# Editing a minibinder against an OmpR/PhoB-type domain

The target is an OmpR/PhoB-type domain-containing protein from the Terrabacteria group.

Target sequence: MTFKDLTLNLATYQATVGSAPIDLTYMEYELLRFFVTNSGRVWSREQLLSRVWGYDYFGGARTVDVHVRRLRAKLGEERASWIATVRSVGYRFG

Starting binder: VDKRKTRRFLRRLIRLVRILKLAKKLVEKFRKTNGSRYLQFKIQKMLHEAVKRPFHRVVDSFSSDGGDGKDNKDANRLIEFILDFL

Predicted starting complex, target first:
């Protein structure tokens, strides 16, 4: 699975940008995979919670915001814009 | 904002943090002796599933007490630590 210079190896759970590994937690990886799979779509925090964390998770929208912030930091300055904030709606990838 | 509810919230939060600190040490020790990314993710997934339920109880206790995190910076920092596992 690829997006620009990002590669997600679905068999090994490795993530790389420009051949350099990114050290993602399990849920950071799952959120990024969801974003890459649904590139171009806008998702509300509630939709992301149900799709990525599941219907049995009740930790709230802050979970999403924290994980997006951590993903942006781990992707690096040049690639952080791949995850766009859509004001009053949520997030979009791509 | 009852003392009893606040005490219950803090007790659950501290207990969860203690468990997660121990889990983090075990994962780091396992990581040093085993380099498999697949296995590390499998362990992290197991921790994620195990943390969901206790964390839900913490959130319920916090929300019941007017658990708006705005006015409690220390609780917010602990919640962000727990989110490493969620």
């Amino acid at each position: 699975m690829t997006f620009k210079d990002l590669t997600l190896n679905l068999a090994t759970y490795q993530a790389t940008v420009g051949s350099a590994p990114i050290d993602l937690t399990y849920m950071e990886y799952e959120l990024l995979r969801f974003f890459v799979t649904n590139s171009g779509r806008v998702w509300s925090r509630e939709q992301l919670l149900s799709r990525v964390w599941g219907y049995d998770y009740f930790g709230g929208a802050r979970t999403v915001d924290v994980h997006v912030r951590r993903l942006r930091a781990k992707l690096g300055e040049e690639r952080a814009s791949w995850i766009a904030t859509v004001r009053s709606v949520g997030y979009r990838f791509g | 904002v009852d003392k009893r509810k606040t005490r219950r919230f803090l007790r659950r939060l501290i207990r969860l943090v203690r468990i997660l600190k121990l889990a983090k040490k075990l994962v780091e020790k396992f990581r040093k002796t085993n380099g498999s990314r697949y296995l590390q993710f499998k362990i992290q997934k197991m921790l994620h599933e195990a943390v969901k339920r206790p964390f839900h109880r913490v959130v319920d206790s916090f929300s019941s007490d007017g658990g708006d995190g705005k006015d409690n910076k220390d609780a917010n920092r602990l919640i962000e630590f727990i989110l490493d596992f969620l």

All structures and effects on binding described here are computed, not measured.

Trial 1. The starting binder, the first parent, receives M46R and D84I. M46 has no stable target contact, while D84, in helix 3, forms a salt bridge with target R70. The pair is predicted to weaken binding. No reliable pose emerges; losing the charge pair may contribute, but the edits cannot be separated.

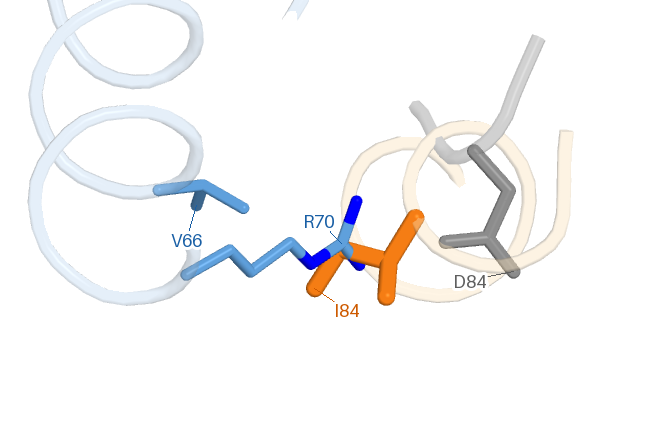
D84I on the parent's pose near target V66 and R70, with the old side chain gray, the new one orange and target residues blue. These views use one predicted model apiece and draw its polar contacts as dashes; the text counts only contacts that most of the models share.

Trial 2. D84V alone replaces the same partner of target R70. It is predicted to be deleterious. The binder's placement is again uncertain, suggesting that this parent relies on a salt bridge that valine cannot form.

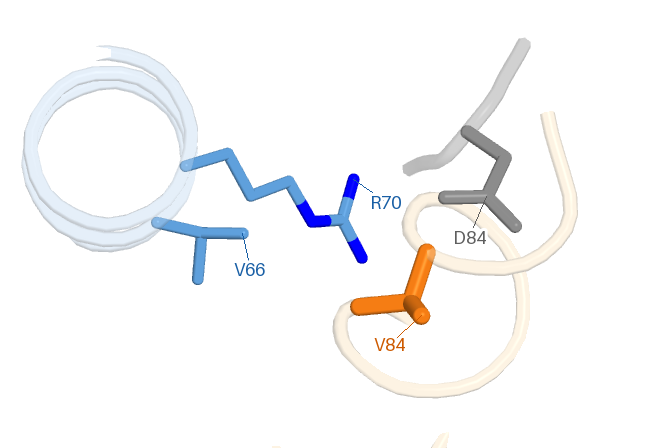
D84V on the parent's pose near target V66 and R70.

Trial 3. H48Y enlarges a helix 2 ring that rests against target Y26 and M27. The variant comes out behind in the prediction. Tyrosine's extra length or hydroxyl may fit poorly, though no dependable pose shows this.

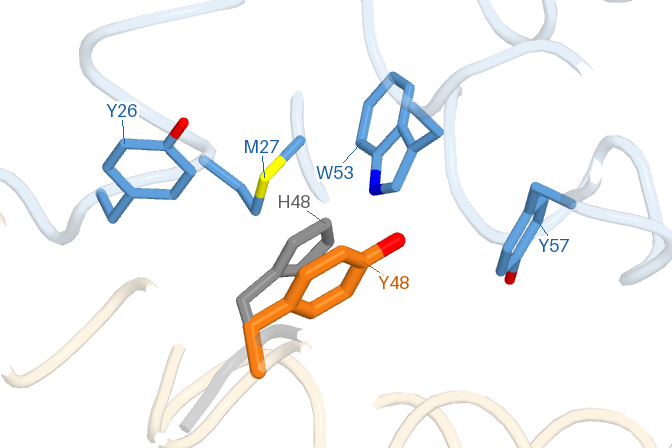
H48Y near target Y26 and M27.

Trial 4. S63K and E80D are combined. S63 has no lasting contact; E80 pairs with target R69 and hydrogen-bonds through backbone to target R70. The edits are predicted to be beneficial, giving a new parent. The pose shifts: K63 grazes target Y57, and D80 grazes target G60, R62 and T63. Binder F9, Y38 and K52 gain packing on target F58, T12 and G54, respectively, while binder N76 loses target R62 and binder D84 loses target R70. The gain may lie in this rearrangement.

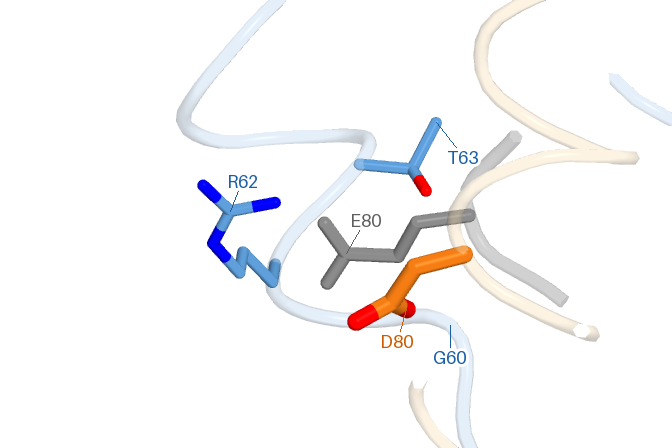
E80D near target G60, R62 and T63, with the old binder laid onto the new pose.

Trial 5. Y38H and K45P alter helix 2, where Y38 lies against target T12 and Y13, and K45 against target Y26. The pair is predicted to be very harmful. No convincing pose remains, perhaps because proline disrupts the helix or histidine offers less packing surface.

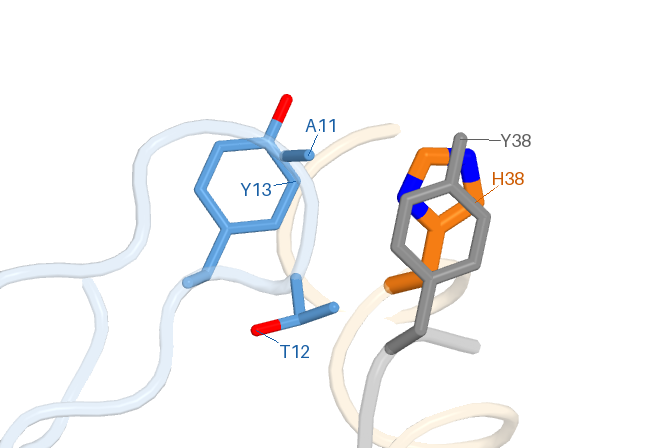
Y38H near target A11, T12 and Y13.

Trial 6. H56S and F62M remove helix 2 rings that contact target Y57 and F58, respectively. The prediction puts this variant behind the parent. In a shifted pose, S56 only brushes target residues 57–59, and M62 has no stable partner. Binder K52 gains a salt bridge to target D56, but binder F9 leaves target F58. Lost aromatic packing is a plausible cost.

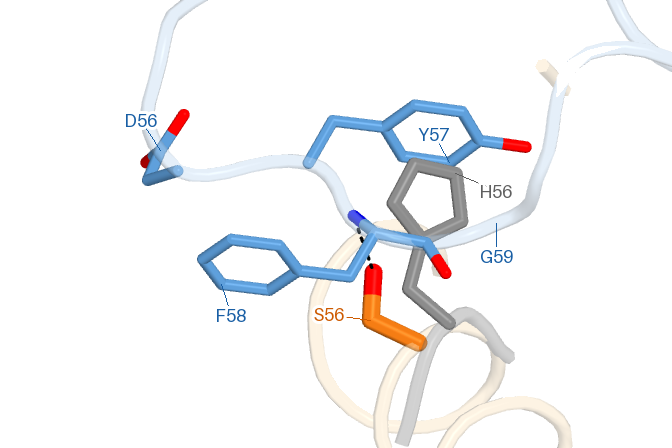
H56S near target Y57, F58 and G59, with the old binder laid onto the new pose.

Trial 7. F55Y and F62N change the binder phenylalanines lying against target Y55 and F58, respectively. Binding is predicted to weaken. The new tyrosine merely skims target Y57, N62 makes no lasting contact, and binder F9 again leaves target F58. Packing gained elsewhere apparently does not compensate.

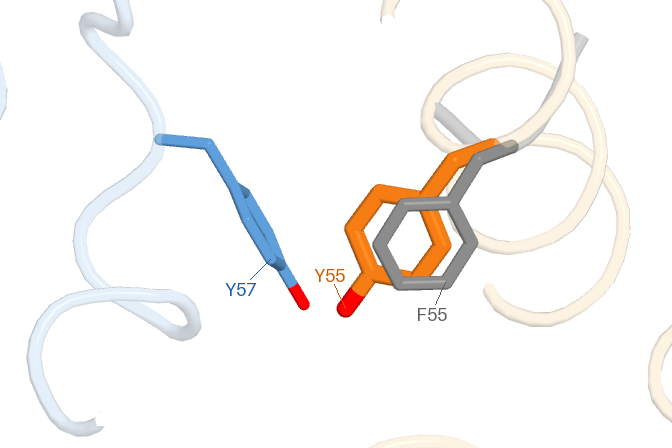
F55Y near target Y57, with the old binder laid onto the new pose.

Trial 8. H56F replaces a residue touching target Y57, and I79A shortens a helix 3 residue touching target F58. Together they are predicted to be strongly deleterious. The complex has no trustworthy pose; alanine may leave a gap, or phenylalanine may crowd the target loop.

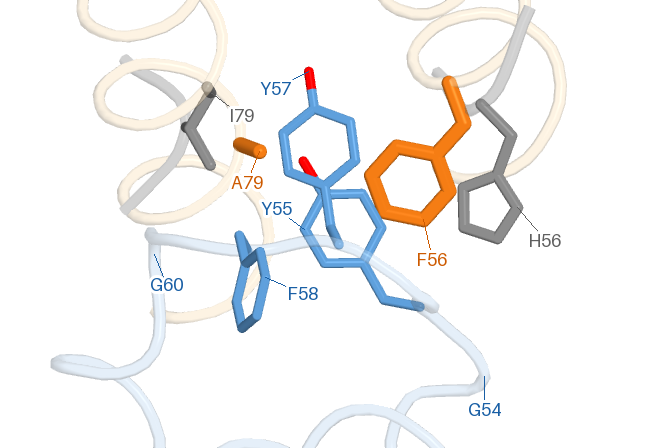
H56F and I79A near target Y55, Y57 and F58.

Trial 9. D84I is tried alone, in a parent whose D84 hydrogen-bonds to and packs against target T63. The edit is predicted to strengthen binding and is kept. I84 contacts target T63 and V66, binder R31 pairs with target D23, and binder D80 bonds to the target G60 backbone. Unlike in trials 1 and 2, there is no salt bridge to target R70 to lose, which probably lets nonpolar packing pay off.

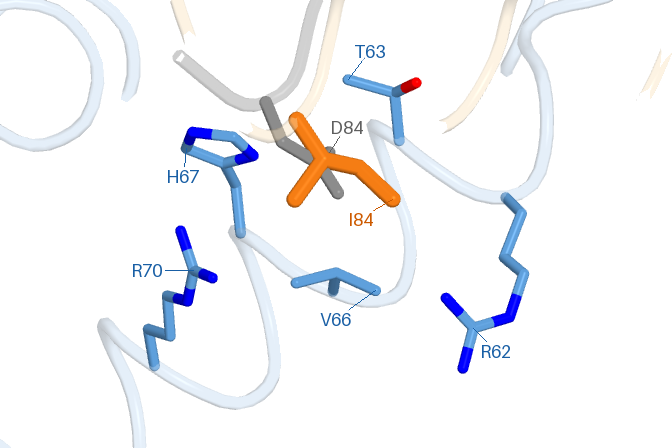
D84I near target T63, V66 and R70.

Trial 10. F9L changes a helix 1 contact with target F58, and R37L replaces the helix 2 residue salt-bridged to target D23. The variant falls far behind in the prediction. Its pose is unresolved, but leucine supplies neither a ring nor a charge, and either loss could matter.

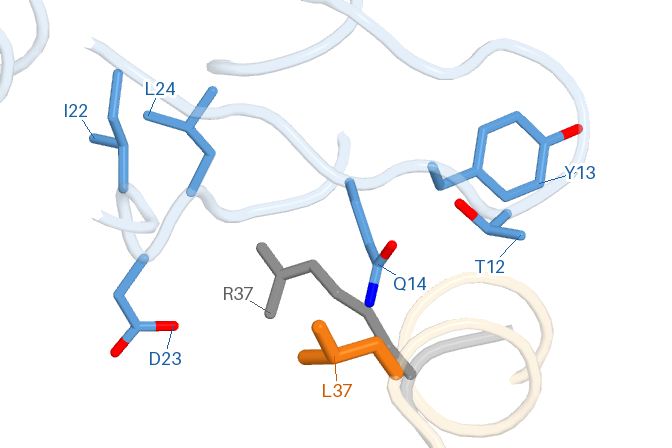
R37L near target Y13, D23 and L24.

Trial 11. R37K, N76K and L83A come together. R37 pairs with target D23, N76 grazes target F58 and G59, and L83 rests on target Y55 and T63. The set is predicted to weaken binding greatly. K37 keeps the salt bridge, K76 has no stable partner, and A83 contacts target G60 and T63 but not Y55. Binder I79 also loses target Y55, and binder F9 loses target F58, suggesting a loosened hydrophobic cluster.

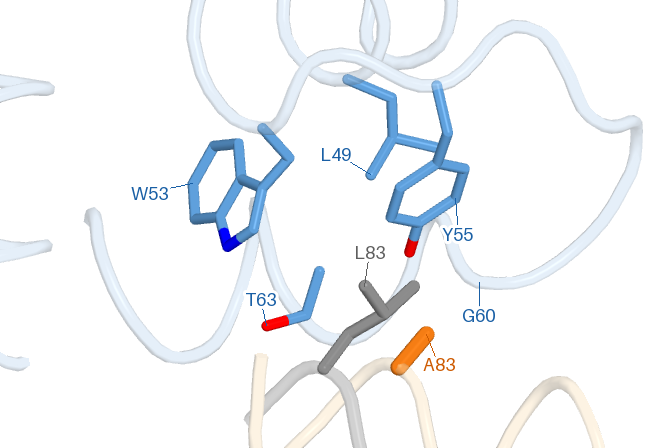
L83A near target Y55, G60 and T63.

Trial 12. Y38E and F41M accompany L83A. Y38 touches target Y13; F41 sits among target Y13, T25, Y26 and Y29; L83 meets target Y55 and T63. The combination is predicted to be very harmful. M41 and A83 retain those partners, while E38 moves to target T12. Binder F9 and F62 lose target F58, and binder I79 loses target Y55, so the cost may lie partly away from the edits.

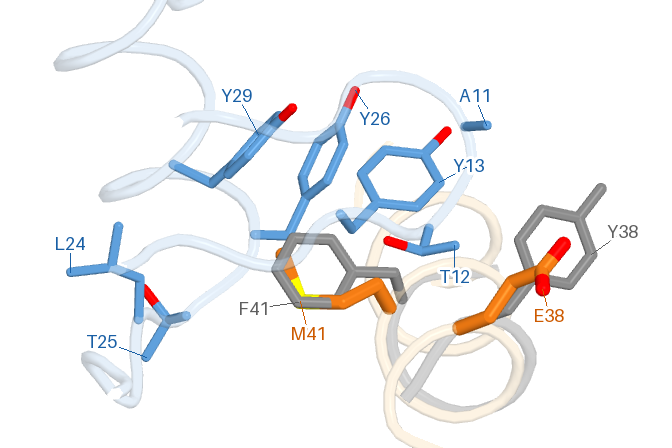
F41M and Y38E near target T12, Y13, Y26 and Y29.

Trial 13. R37Q, F55Y and I84L alter the respective partners of target D23, target Y55, and target T63 and V66. The prediction places this variant far behind. No reliable pose is found. Glutamine cannot form the salt bridge, but its share of the loss is unknown.

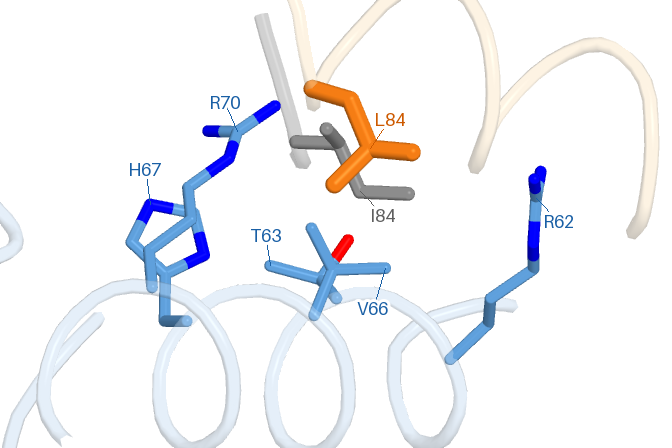
I84L near target T63 and V66.

Trial 14. Y38E, at the contact with target Y13, joins G67T and N72I, at loop positions without stable contacts. These edits are predicted to be strongly deleterious. E38 still touches target Y13, and the loop substitutions find no partners. Binder F9, F62 and I79 all lose target F58, a likely cost that the edited residues' own contacts do not explain.

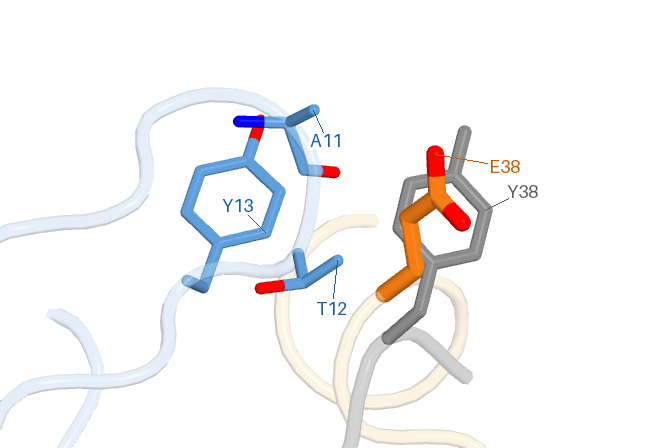
Y38E near target A11, T12 and Y13.

Trial 15. K45L and D80Q are paired. K45 lies along target Y26; D80 bonds to the target G60 backbone and touches target R62. Binding is predicted to weaken sharply. The pose is uncertain; perhaps a short acid suits the backbone and neighboring arginine better than a longer, neutral amide.

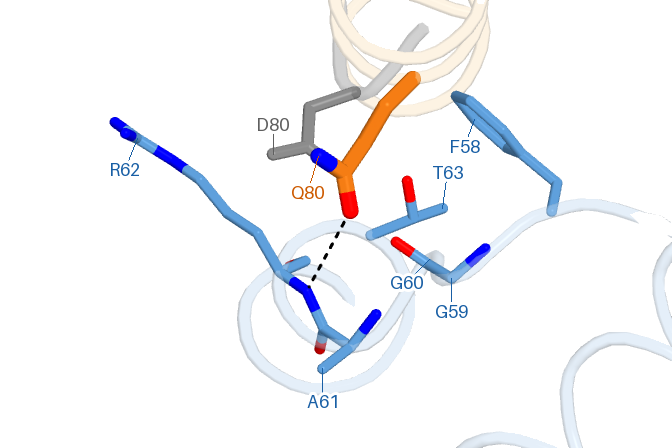
D80Q near target G60 and R62.

Trial 16. F41M, H48F and F81D are combined. F41 contacts target Y13, T25, Y26 and Y29, H48 contacts target Y26 and M27, and F81 has no lasting target partner. The variant comes out far behind in the prediction. M41 keeps its partners, F48 adds target W53 and Y55, and D81 forms a salt bridge with target R62. However, binder F9 and F62 lose target F58, and binder I79 loses target Y55. Removing F81 may disturb the binder's own packing.

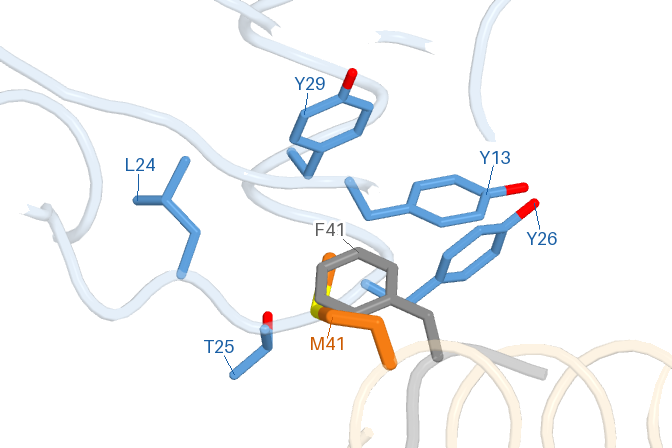
F41M near target Y13, T25, Y26 and Y29.

Trial 17. H56D, N76K and I79V surround one target loop. H56 brushes target G54, N76 brushes target F58 and G59, and I79 packs against target Y55 and F58. The set is predicted to be helpful and becomes the parent. Binder D56 has no stable contact, V79 keeps both partners, and binder K52 bonds to the target W53 backbone. K76 now lies against target F58, unlike in trial 11, so its usefulness probably depends on its neighbors.

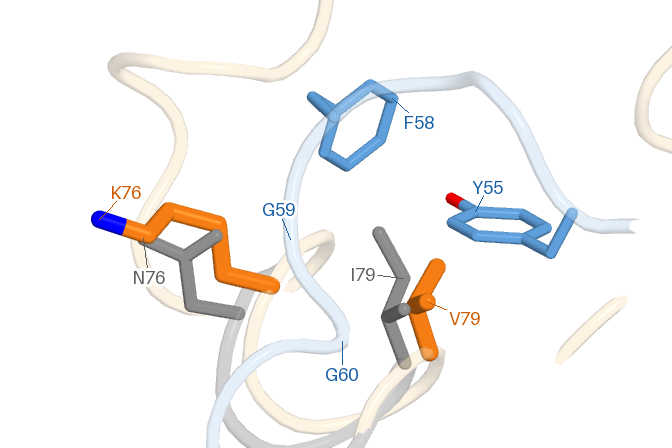
I79V and N76K near target Y55 and F58.

Trial 18. R37K, F41M and H48F alter helix 2. R37 pairs with target D23, F41 contacts target Y13, Y26 and Y29, and H48 contacts target Y26 and M27. The variant comes out ahead in the prediction and is kept. All those contacts persist; K37 adds a hydrogen bond to the target L24 backbone, and M41 adds target T25. The fit may be closer, but none is tested alone, and each also appears in an unfavorable combination.

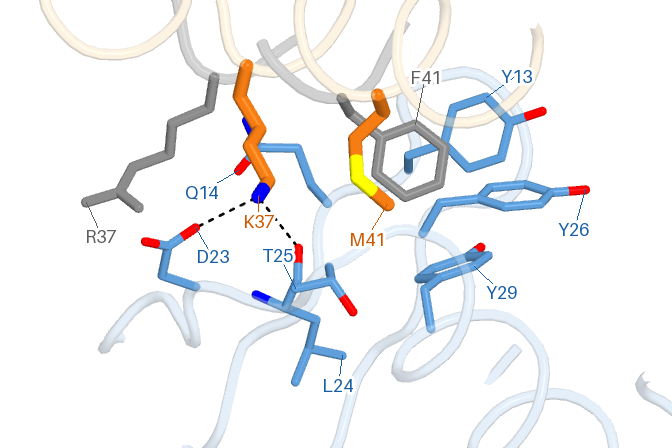
F41M and R37K near target Y13, D23, L24 and Y26.

This last variant is the best overall, with a confidently modelled interface and predicted binding far better than the start's. It carries R37K, F41M, H48F, H56D, S63K, N76K, I79V, E80D and D84I.

Final binder: VDKRKTRRFLRRLIRLVRILKLAKKLVEKFRKTNGSKYLQMKIQKMLFEAVKRPFDRVVDSFKSDGGDGKDNKDAKRLVDFILIFL

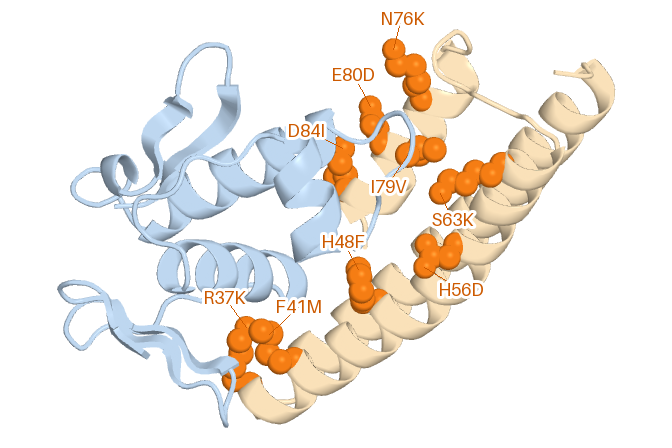
The final complex, with the target pale blue, the binder pale orange and the changed side chains as orange spheres.

The predictions favor a binder that covers two aromatic patches on this target. At target Y13, Y26, M27 and Y29, they favor binder Y38, methionine or phenylalanine at 41, the long side chain of K45, and phenylalanine rather than tyrosine at 48. At target Y55 and F58, they favor binder F9, F55 and F62, branched nonpolar residues at 79 and 83, and K76 alongside.

Around these patches, the predictions favor a positive charge at binder position 37 for target D23, aspartate at 80 for the target G60 backbone, and binder K52 and K63 for the target W53 backbone and D56, respectively. Isoleucine at binder position 84 suits target T63 and V66 once the pose no longer uses the target R70 salt bridge.

Though mostly from combined edits, the predictions argue against proline within helix 2, alanine at binder positions 79 or 83, neutral residues at 37, and replacing Y38 or F62. The most persistent warning sign is lost packing around target F58, even when new contacts appear elsewhere.